# Nanobody Substitutions against the Carrier Domain of FogA

The target is the carrier domain of the highly reducing polyketide synthase FogA from Aspergillus ruber.

Target sequence: SLNAAILRLIKKRFSNLILMPLEQIDERKALPQFGVDSMIASEFRTWFYTVFKVDIPFLDLMSAQKSLEGLAVVVEGKL

Starting nanobody sequence: QVQLQESGGGLVQAGGSLRLSCAASGNSYLLRSMGWYRQAPGKEREFVAAINRNGFANYADSVKGRFTISRDNAKNTVYLQMNSLKPEDTAVYYCASYGGLYWGQGTQVTVSS

All structures and binding effects described here come from computation; none has been measured in the laboratory.

## Round 1: Y29W/G35N

Both substitutions fall in the binder's CDR1, with residues counted sequentially along the chain. Together they are predicted to be deleterious relative to the incumbent, which for now is the starting design. The model finds no reliable placement for the binder before or after, so no contacts can explain the result. Tryptophan enlarges an aromatic side chain, while asparagine puts a polar one where glycine has none. The pair alone cannot say which change matters. The incumbent stays.

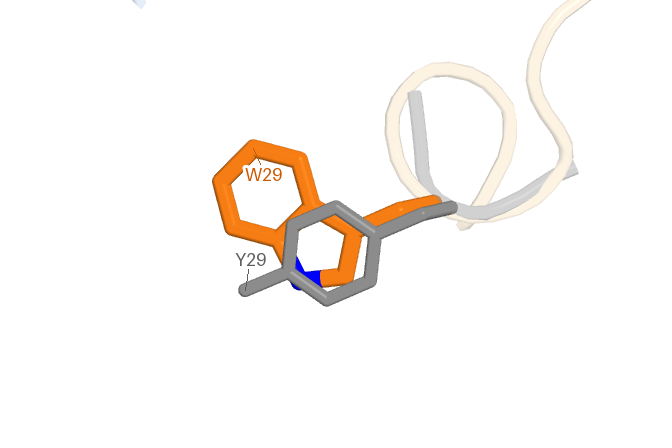
Close-up of Y29W, with the old side chain in gray and the new one in orange; target residues would be blue, but none is close enough to be drawn, and the old binder is laid onto the new pose. Only one of the repeated predictions is pictured each time, with dashes for its possible hydrogen bonds; some don't hold up in repeat predictions, and the text doesn't count them.

## Round 2: N58L

Position 58 lies in the binder's CDR2. Replacing its asparagine with leucine is predicted to be deleterious. Neither version has a trustworthy pose, so the reason must stay tentative: leucine is similar in size but greasy, and it gives up the side-chain amide that lets asparagine form hydrogen bonds. The incumbent keeps Asn58.

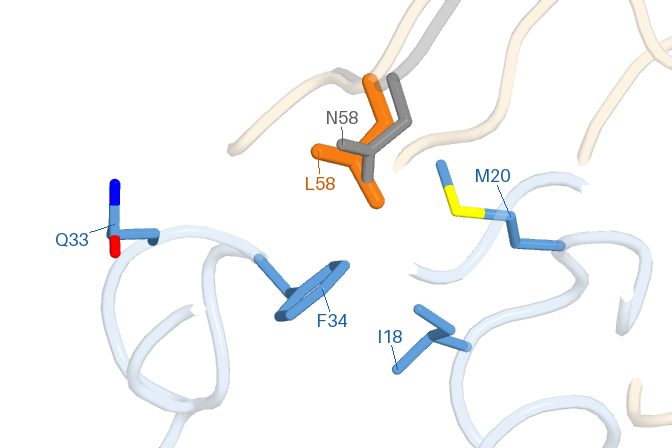
Close-up of N58L with target residues Ile18, Met20, Gln33 and Phe34.

## Round 3: F56I/G99P

Here a CDR2 phenylalanine becomes isoleucine and a CDR3 glycine becomes proline. The combination is predicted to be deleterious. Isoleucine stays hydrophobic but loses the aromatic ring; proline stiffens a backbone that glycine leaves flexible. Either could plausibly hurt, but the two arrive together and the model places neither version with confidence. The incumbent is unchanged.

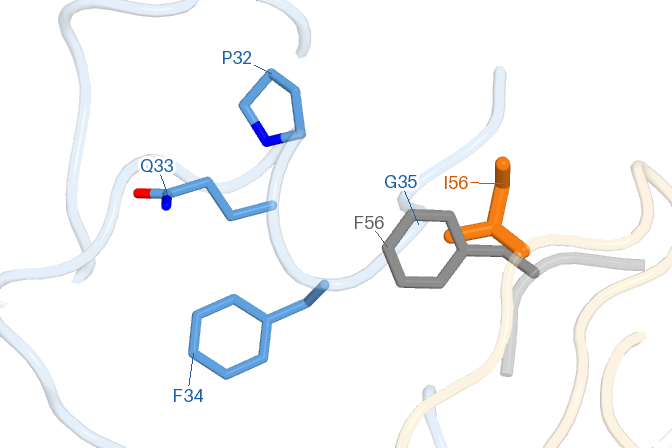
Close-up of F56I with target residues Pro32, Gln33, Phe34 and Gly35.

## Round 4: G99A

This time position 99 in CDR3 changes alone, from glycine to alanine. The substitution is predicted to be neutral. It adds only a methyl group, a small enough change that a small effect is unsurprising, though without a dependable pose the contacts cannot confirm this. The incumbent keeps Gly99.

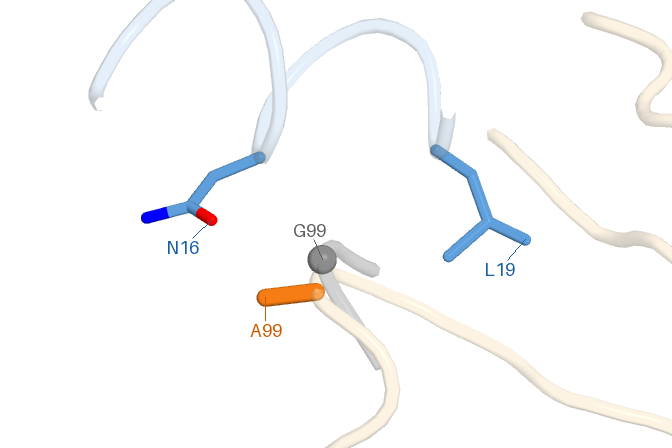
Close-up of G99A with target residues Asn16 and Leu19.

## Round 5: G35N

The CDR1 substitution from the first round returns without its partner. On its own, G35N is predicted to be deleterious, so it is enough to account for a loss in that earlier pair, while the contribution of Y29W remains unknown. No settled pose is available. A likely reason is size: asparagine needs room that glycine does not. Gly35 stays in the incumbent.

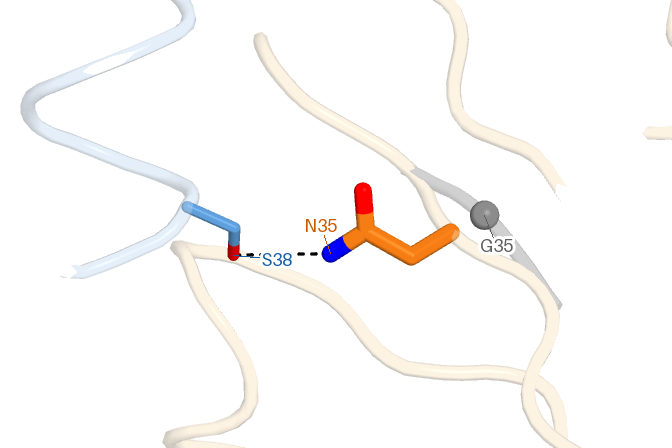
Close-up of G35N with target residue Ser38, the old binder laid onto the new pose.

## Round 6: S33G/G99Y

Serine 33 in CDR1 loses its side chain, while Gly99 in CDR3 gains a large aromatic one. The pair is predicted to be deleterious. Tyrosine can both pack and hydrogen bond, but the model gives no firm placement in which to see whether it does. Nor can the round separate the new tyrosine from the lost serine. Both original residues remain in the incumbent.

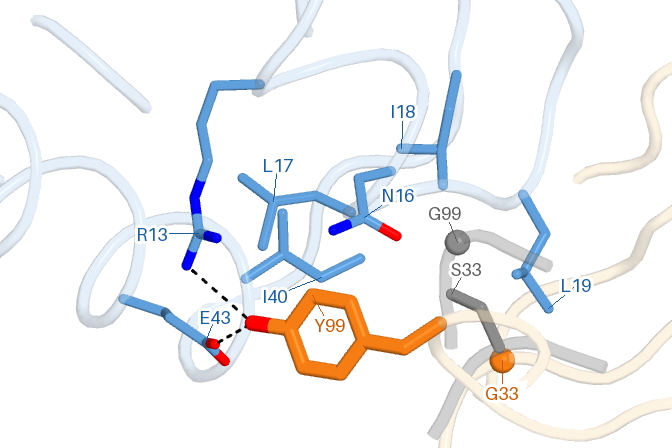
Close-up of G99Y and S33G with target residues Arg13, Asn16, Leu17, Ile18, Leu19, Ile40 and Glu43.

## Round 7: Y29R

At position 29 in CDR1, arginine replaces tyrosine. The exchange is predicted to be neutral. The incumbent still has no reliable pose, but in the variant's model Arg29 forms a salt bridge with the target's Glu43. Opposite charges make that pairing sensible; perhaps it merely offsets the loss of the aromatic ring. The incumbent retains Tyr29.

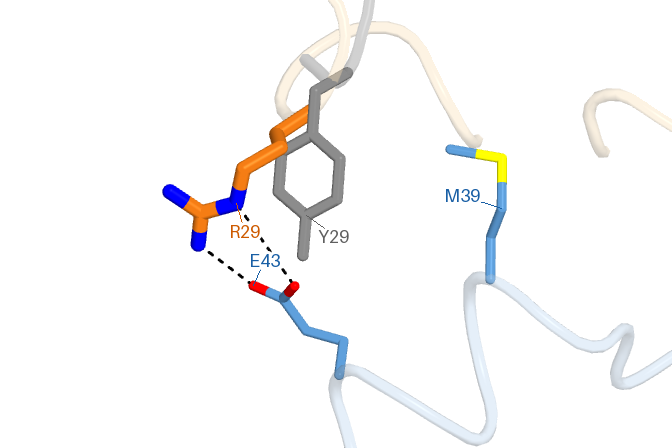
Close-up of Y29R with target residues Met39 and Glu43.

## Round 8: F56N

Phenylalanine 56 in CDR2 now changes by itself, to asparagine. The result is predicted to be deleterious. Asparagine is smaller, polar and not aromatic, so the likeliest cost is lost hydrophobic surface, although no confident pose shows what Phe56 touches. The incumbent keeps the phenylalanine.

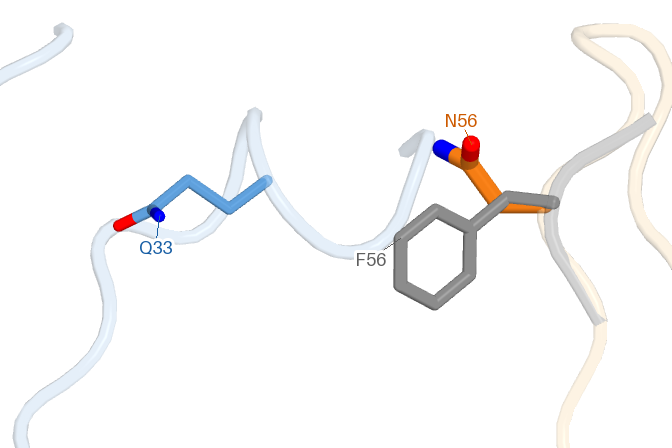
Close-up of F56N with target residue Gln33, the old binder laid onto the new pose.

## Round 9: A50L/N58L

Two CDR2 positions become leucine at once. This combination is predicted to be deleterious. N58L already had that predicted effect alone, so it may explain the result here too; whether A50L helps, harms or does nothing cannot be told. The model again offers no reliable contacts. Ala50 and Asn58 both stay.

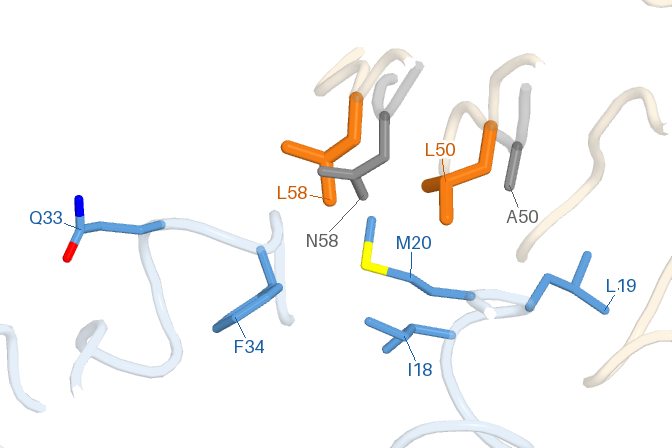
Close-up of N58L and A50L with target residues Ile18, Leu19, Met20, Gln33 and Phe34.

## Round 10: N54H/N58W

Another CDR2 pair puts histidine at position 54 and tryptophan at position 58. It is predicted to be deleterious. Tryptophan is far bulkier than asparagine, and crowding is a reasonable suspicion, but the histidine came with it and the pose is unsettled in both versions. The incumbent goes forward unaltered.

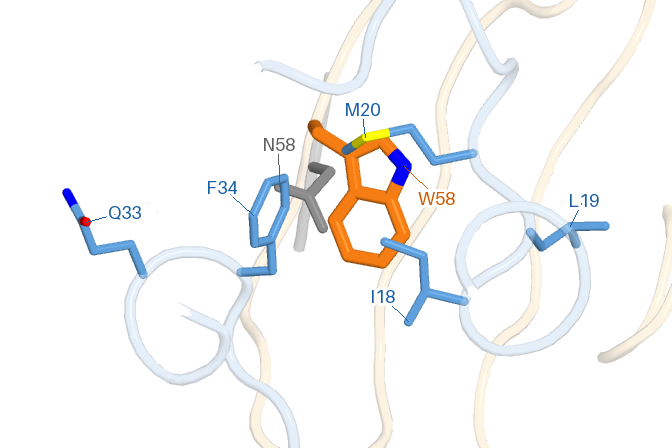
Close-up of N58W with target residues Ile18, Leu19, Met20, Gln33 and Phe34.

## Round 11: G35S/N58L

Serine, a smaller polar side chain than asparagine, enters at position 35 in CDR1, alongside the familiar N58L in CDR2. Once more the outcome is predicted to be deleterious. Because N58L has already shown this predicted effect by itself, the round says little about whether serine is tolerated at 35. There is still no dependable pose to consult, and the incumbent stands.

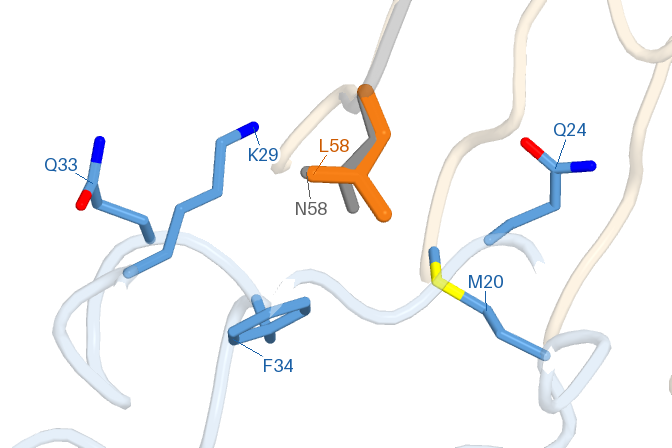
Close-up of N58L with target residues Met20, Gln24, Lys29, Gln33 and Phe34, the old binder laid onto the new pose.

## Round 12: R32E/N54F

In CDR1, arginine 32 becomes glutamate, reversing its charge; in CDR2, asparagine 54 becomes phenylalanine. The pair is predicted to be deleterious. Charge reversal and an added greasy ring are both drastic changes, and nothing here isolates either one. With no confident placement, the contacts leave the cause open. The incumbent retains Arg32 and Asn54.

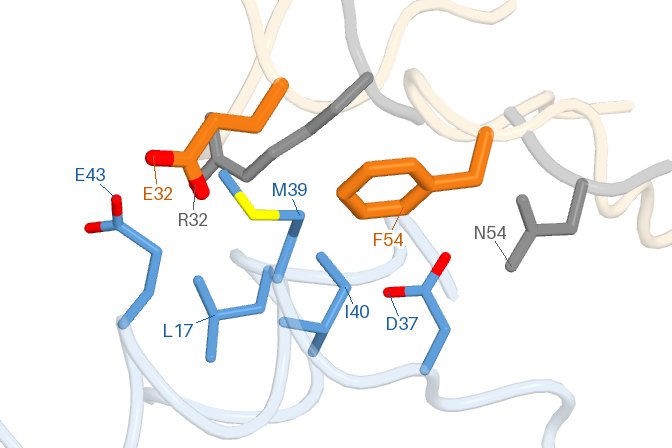
Close-up of R32E and N54F with target residues Leu17, Asp37, Met39, Ile40 and Glu43.

## Round 13: L30R/R32F

Two CDR1 positions change: leucine 30 becomes arginine and arginine 32 becomes phenylalanine. Together they are predicted to be beneficial, and the double variant becomes the incumbent. Phe32 now rests against the target's Met39 and Glu43, whereas Arg30 makes no lasting contact. An aromatic ring suits methionine and the carbon portion of glutamate, which may be part of the gain, but the two substitutions were not separated.

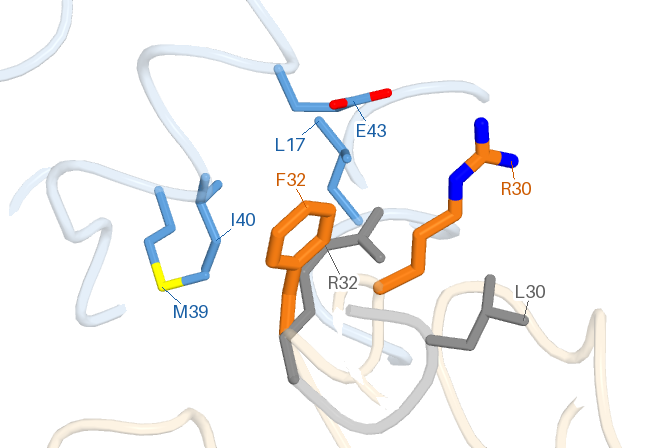
Close-up of R32F and L30R with target residues Leu17, Met39, Ile40 and Glu43.

## Round 14: A96V

Alanine 96 sits in CDR3, at the edge of the target's Leu19. Changing it to valine is predicted to be beneficial, and Val96 joins Arg30 and Phe32 in the incumbent. Its own contact with Leu19 remains slight. Elsewhere, the side chain of the binder's Tyr37 gains a hydrogen bond to the backbone of Leu19, while Ser33 loses its packing on Ile18 and Ala50 its packing on Leu19. Valine's extra hydrophobic bulk may help, but these mixed contacts do not fully explain the result.

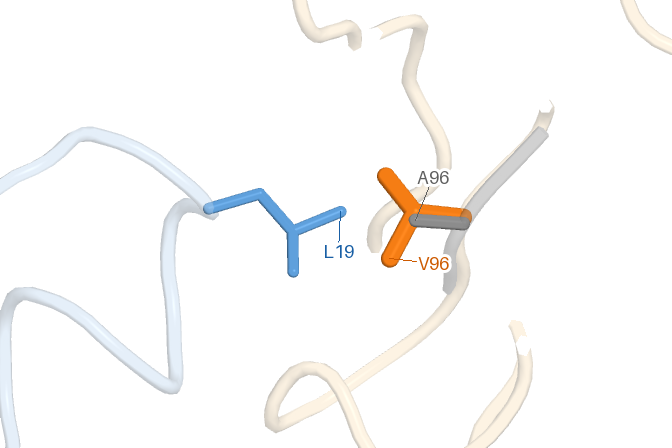
Close-up of A96V with target residue Leu19.

## Round 15: F32Y

Position 32 in CDR1 changes again, from phenylalanine to tyrosine. The substitution is predicted to be deleterious. In the incumbent, Phe32 packs against the target's Leu17, Met39, Ile40 and Glu43; Tyr32 holds none of these contacts steadily. The ring is still there, so the added hydroxyl is the plain difference, and it is probably unwelcome among mostly hydrophobic neighbors. Phe32 stays.

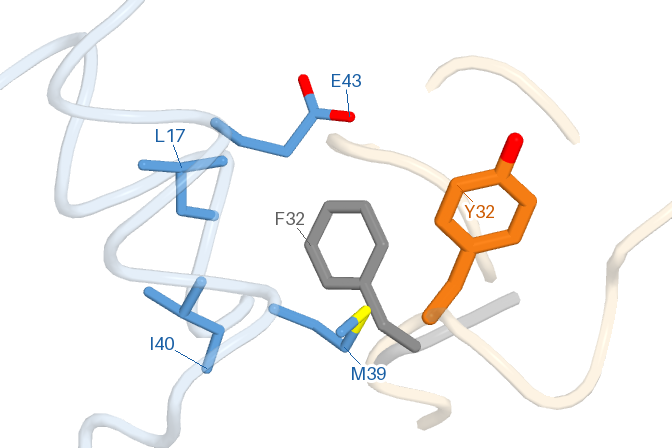
Close-up of F32Y with target residues Leu17, Met39, Ile40 and Glu43.

## Round 16: R53Y/G99T

Arginine 53 in CDR2 becomes tyrosine, and glycine 99 in CDR3 becomes threonine. The pair is predicted to be neutral. Tyr53 packs on the target's Met39 just as Arg53 did. Thr99 loses the backbone-to-backbone hydrogen bond that Gly99 made with Asn16, and Phe32 no longer packs on Leu17 or Ile40, though Ser33 picks up Ile18. These gains and losses may roughly cancel. Neither substitution is carried forward.

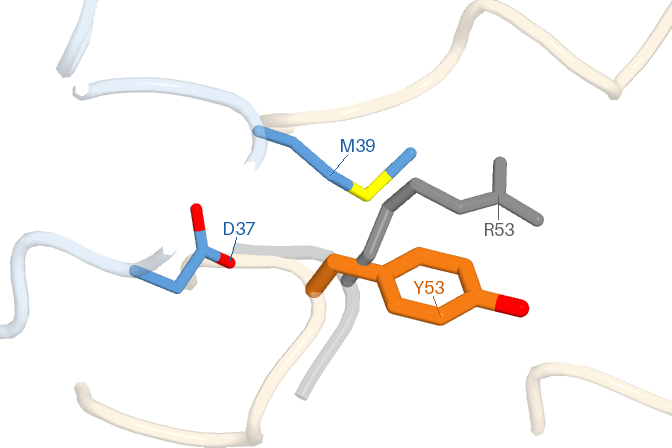
Close-up of R53Y with target residues Asp37 and Met39.

## Round 17: S33I/G99Y

Serine 33 in CDR1 becomes isoleucine, while tyrosine appears at position 99 in CDR3. This combination is predicted to be strongly beneficial, and both residues enter the incumbent. Ser33 had hydrogen bonded through its side chain to the backbone of Leu17 and packed on Leu19; Ile33 gives up that bond and packs on Ile18 and Leu19. Gly99's backbone bond to Asn16 also goes, but Tyr99 hydrogen bonds to the target's Arg13 and Glu43 and packs on Arg13, Asn16, Leu17 and Glu43. Tyr29 gains packing on Met39 and Glu43 and a hydrogen bond to Glu43. The likely benefit is more hydrophobic and aromatic contact with polar partners for tyrosine, though the credit belongs to the pair.

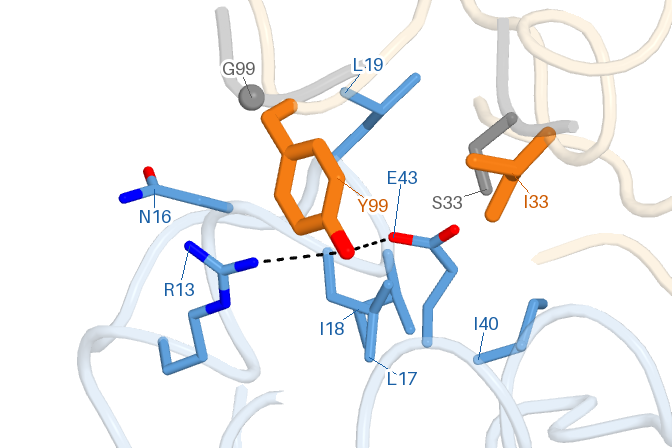
Close-up of G99Y and S33I with target residues Arg13, Asn16, Leu17, Ile18, Leu19, Ile40 and Glu43.

## Round 18: G35N/N52K

Asparagine replaces the binder's Gly35 in CDR1, and lysine replaces Asn52 in CDR2. The pair is predicted to be strongly deleterious. In the incumbent, the binder's Gly35 lies just within reach of the target's Leu19, and Asn52 hydrogen bonds through its side chain to the backbone of the target's own Gly35. With both changes, the model loses its reliable pose altogether. Added bulk at 35 and a longer, charged side chain at 52 are both plausible causes. The incumbent is kept.

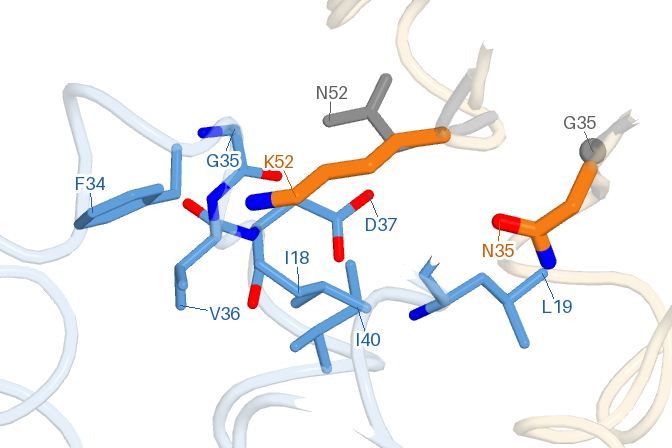
Close-up of N52K and G35N with target residues Ile18, Leu19, Phe34, Gly35, Val36, Asp37 and Ile40, the variant laid onto the earlier design's pose.

## Round 19: I33Y/F56W

Isoleucine 33 in CDR1 becomes tyrosine, and phenylalanine 56 in CDR2 becomes tryptophan. Together they are predicted to be strongly deleterious, even though both new side chains make more contacts. Tyr33 touches Leu17, Ile18, Leu19 and Ile40 and bonds to the backbone of Phe34; Trp56 reaches Ile18, Met20, Phe34 and Gly35 and bonds to the backbone of Gln33. Meanwhile, Phe32 trades Leu17 and Glu43 for Asp37, and Tyr37 no longer packs on Leu19. The larger side chains may disturb their neighbors, but the contacts do not account for so large a drop. Ile33 and Phe56 remain.

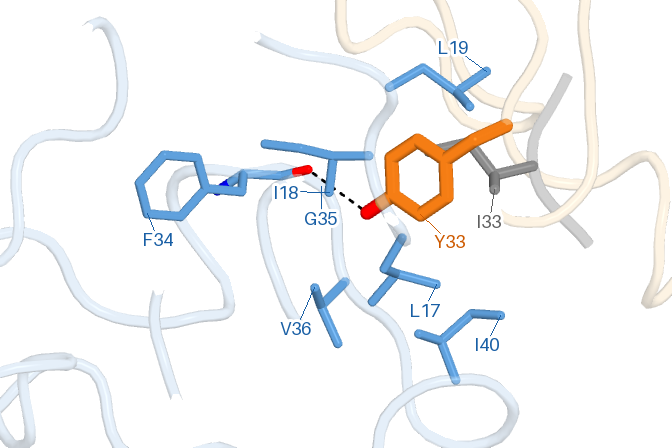
Close-up of I33Y with target residues Leu17, Ile18, Leu19, Phe34, Gly35, Val36 and Ile40.

## The best design overall

The best design is the one formed in round 17. It carries L30R, R32F, S33I, A96V and G99Y, is predicted to bind far better than the starting nanobody, and has a confidently modelled interface.

Final nanobody sequence: QVQLQESGGGLVQAGGSLRLSCAASGNSYRLFIMGWYRQAPGKEREFVAAINRNGFANYADSVKGRFTISRDNAKNTVYLQMNSLKPEDTAVYYCVSYYGLYWGQGTQVTVSS

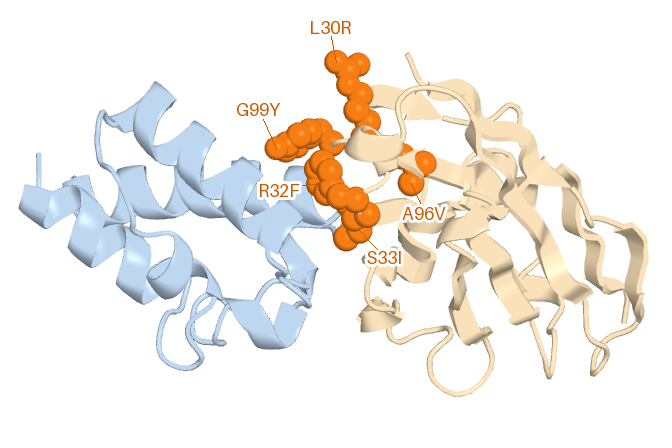
The whole final complex, with the target in pale blue, the binder in pale orange and the side chains that differ from the start as orange spheres.

## What this target wants from a binder

The predictions favor a largely hydrophobic CDR1 surface. Position 32 wants phenylalanine, which packs on Leu17, Met39, Ile40 and Glu43; tyrosine is predicted to be worse there. Isoleucine at 33 suits Ile18 and Leu19, although its gain came together with Tyr99, and its replacement by tyrosine was only modelled alongside F56W. The binder's Gly35 is best left small, since asparagine alone is predicted to harm.

In CDR3, valine at 96 is favored beside Leu19. Tyrosine at 99 can pack while hydrogen bonding to Arg13 and Glu43, but its predicted value depends on context: it accompanied a loss with Gly33 and a large gain with Ile33. Tyr29 also serves Glu43 and Met39.

In CDR2, Phe56 covers Gln33, Phe34 and Gly35, and losing it to asparagine is predicted to be costly. Asn58 packs on Met20 and hydrogen bonds to the backbone of Phe34, a bond leucine cannot make, which fits the repeated losses with N58L. Asn52 looks worth keeping for its bond to the backbone of the target's Gly35, though its only replacement came with G35N. Position 53 seems more tolerant, with arginine and tyrosine both resting on Met39.

Framework residues matter too: Phe47 packs on Leu19, Met20, Pro21 and Gln24, and Tyr37 packs on Leu19 and bonds to its backbone. Neither was varied, so their importance is inferred from contacts alone. Overall, the predictions favor close-fitting hydrophobic and aromatic side chains with a few well-placed polar groups, and they caution against bulk at Gly35, lost polarity at Asn58, and the assumption that more contacts always mean better binding.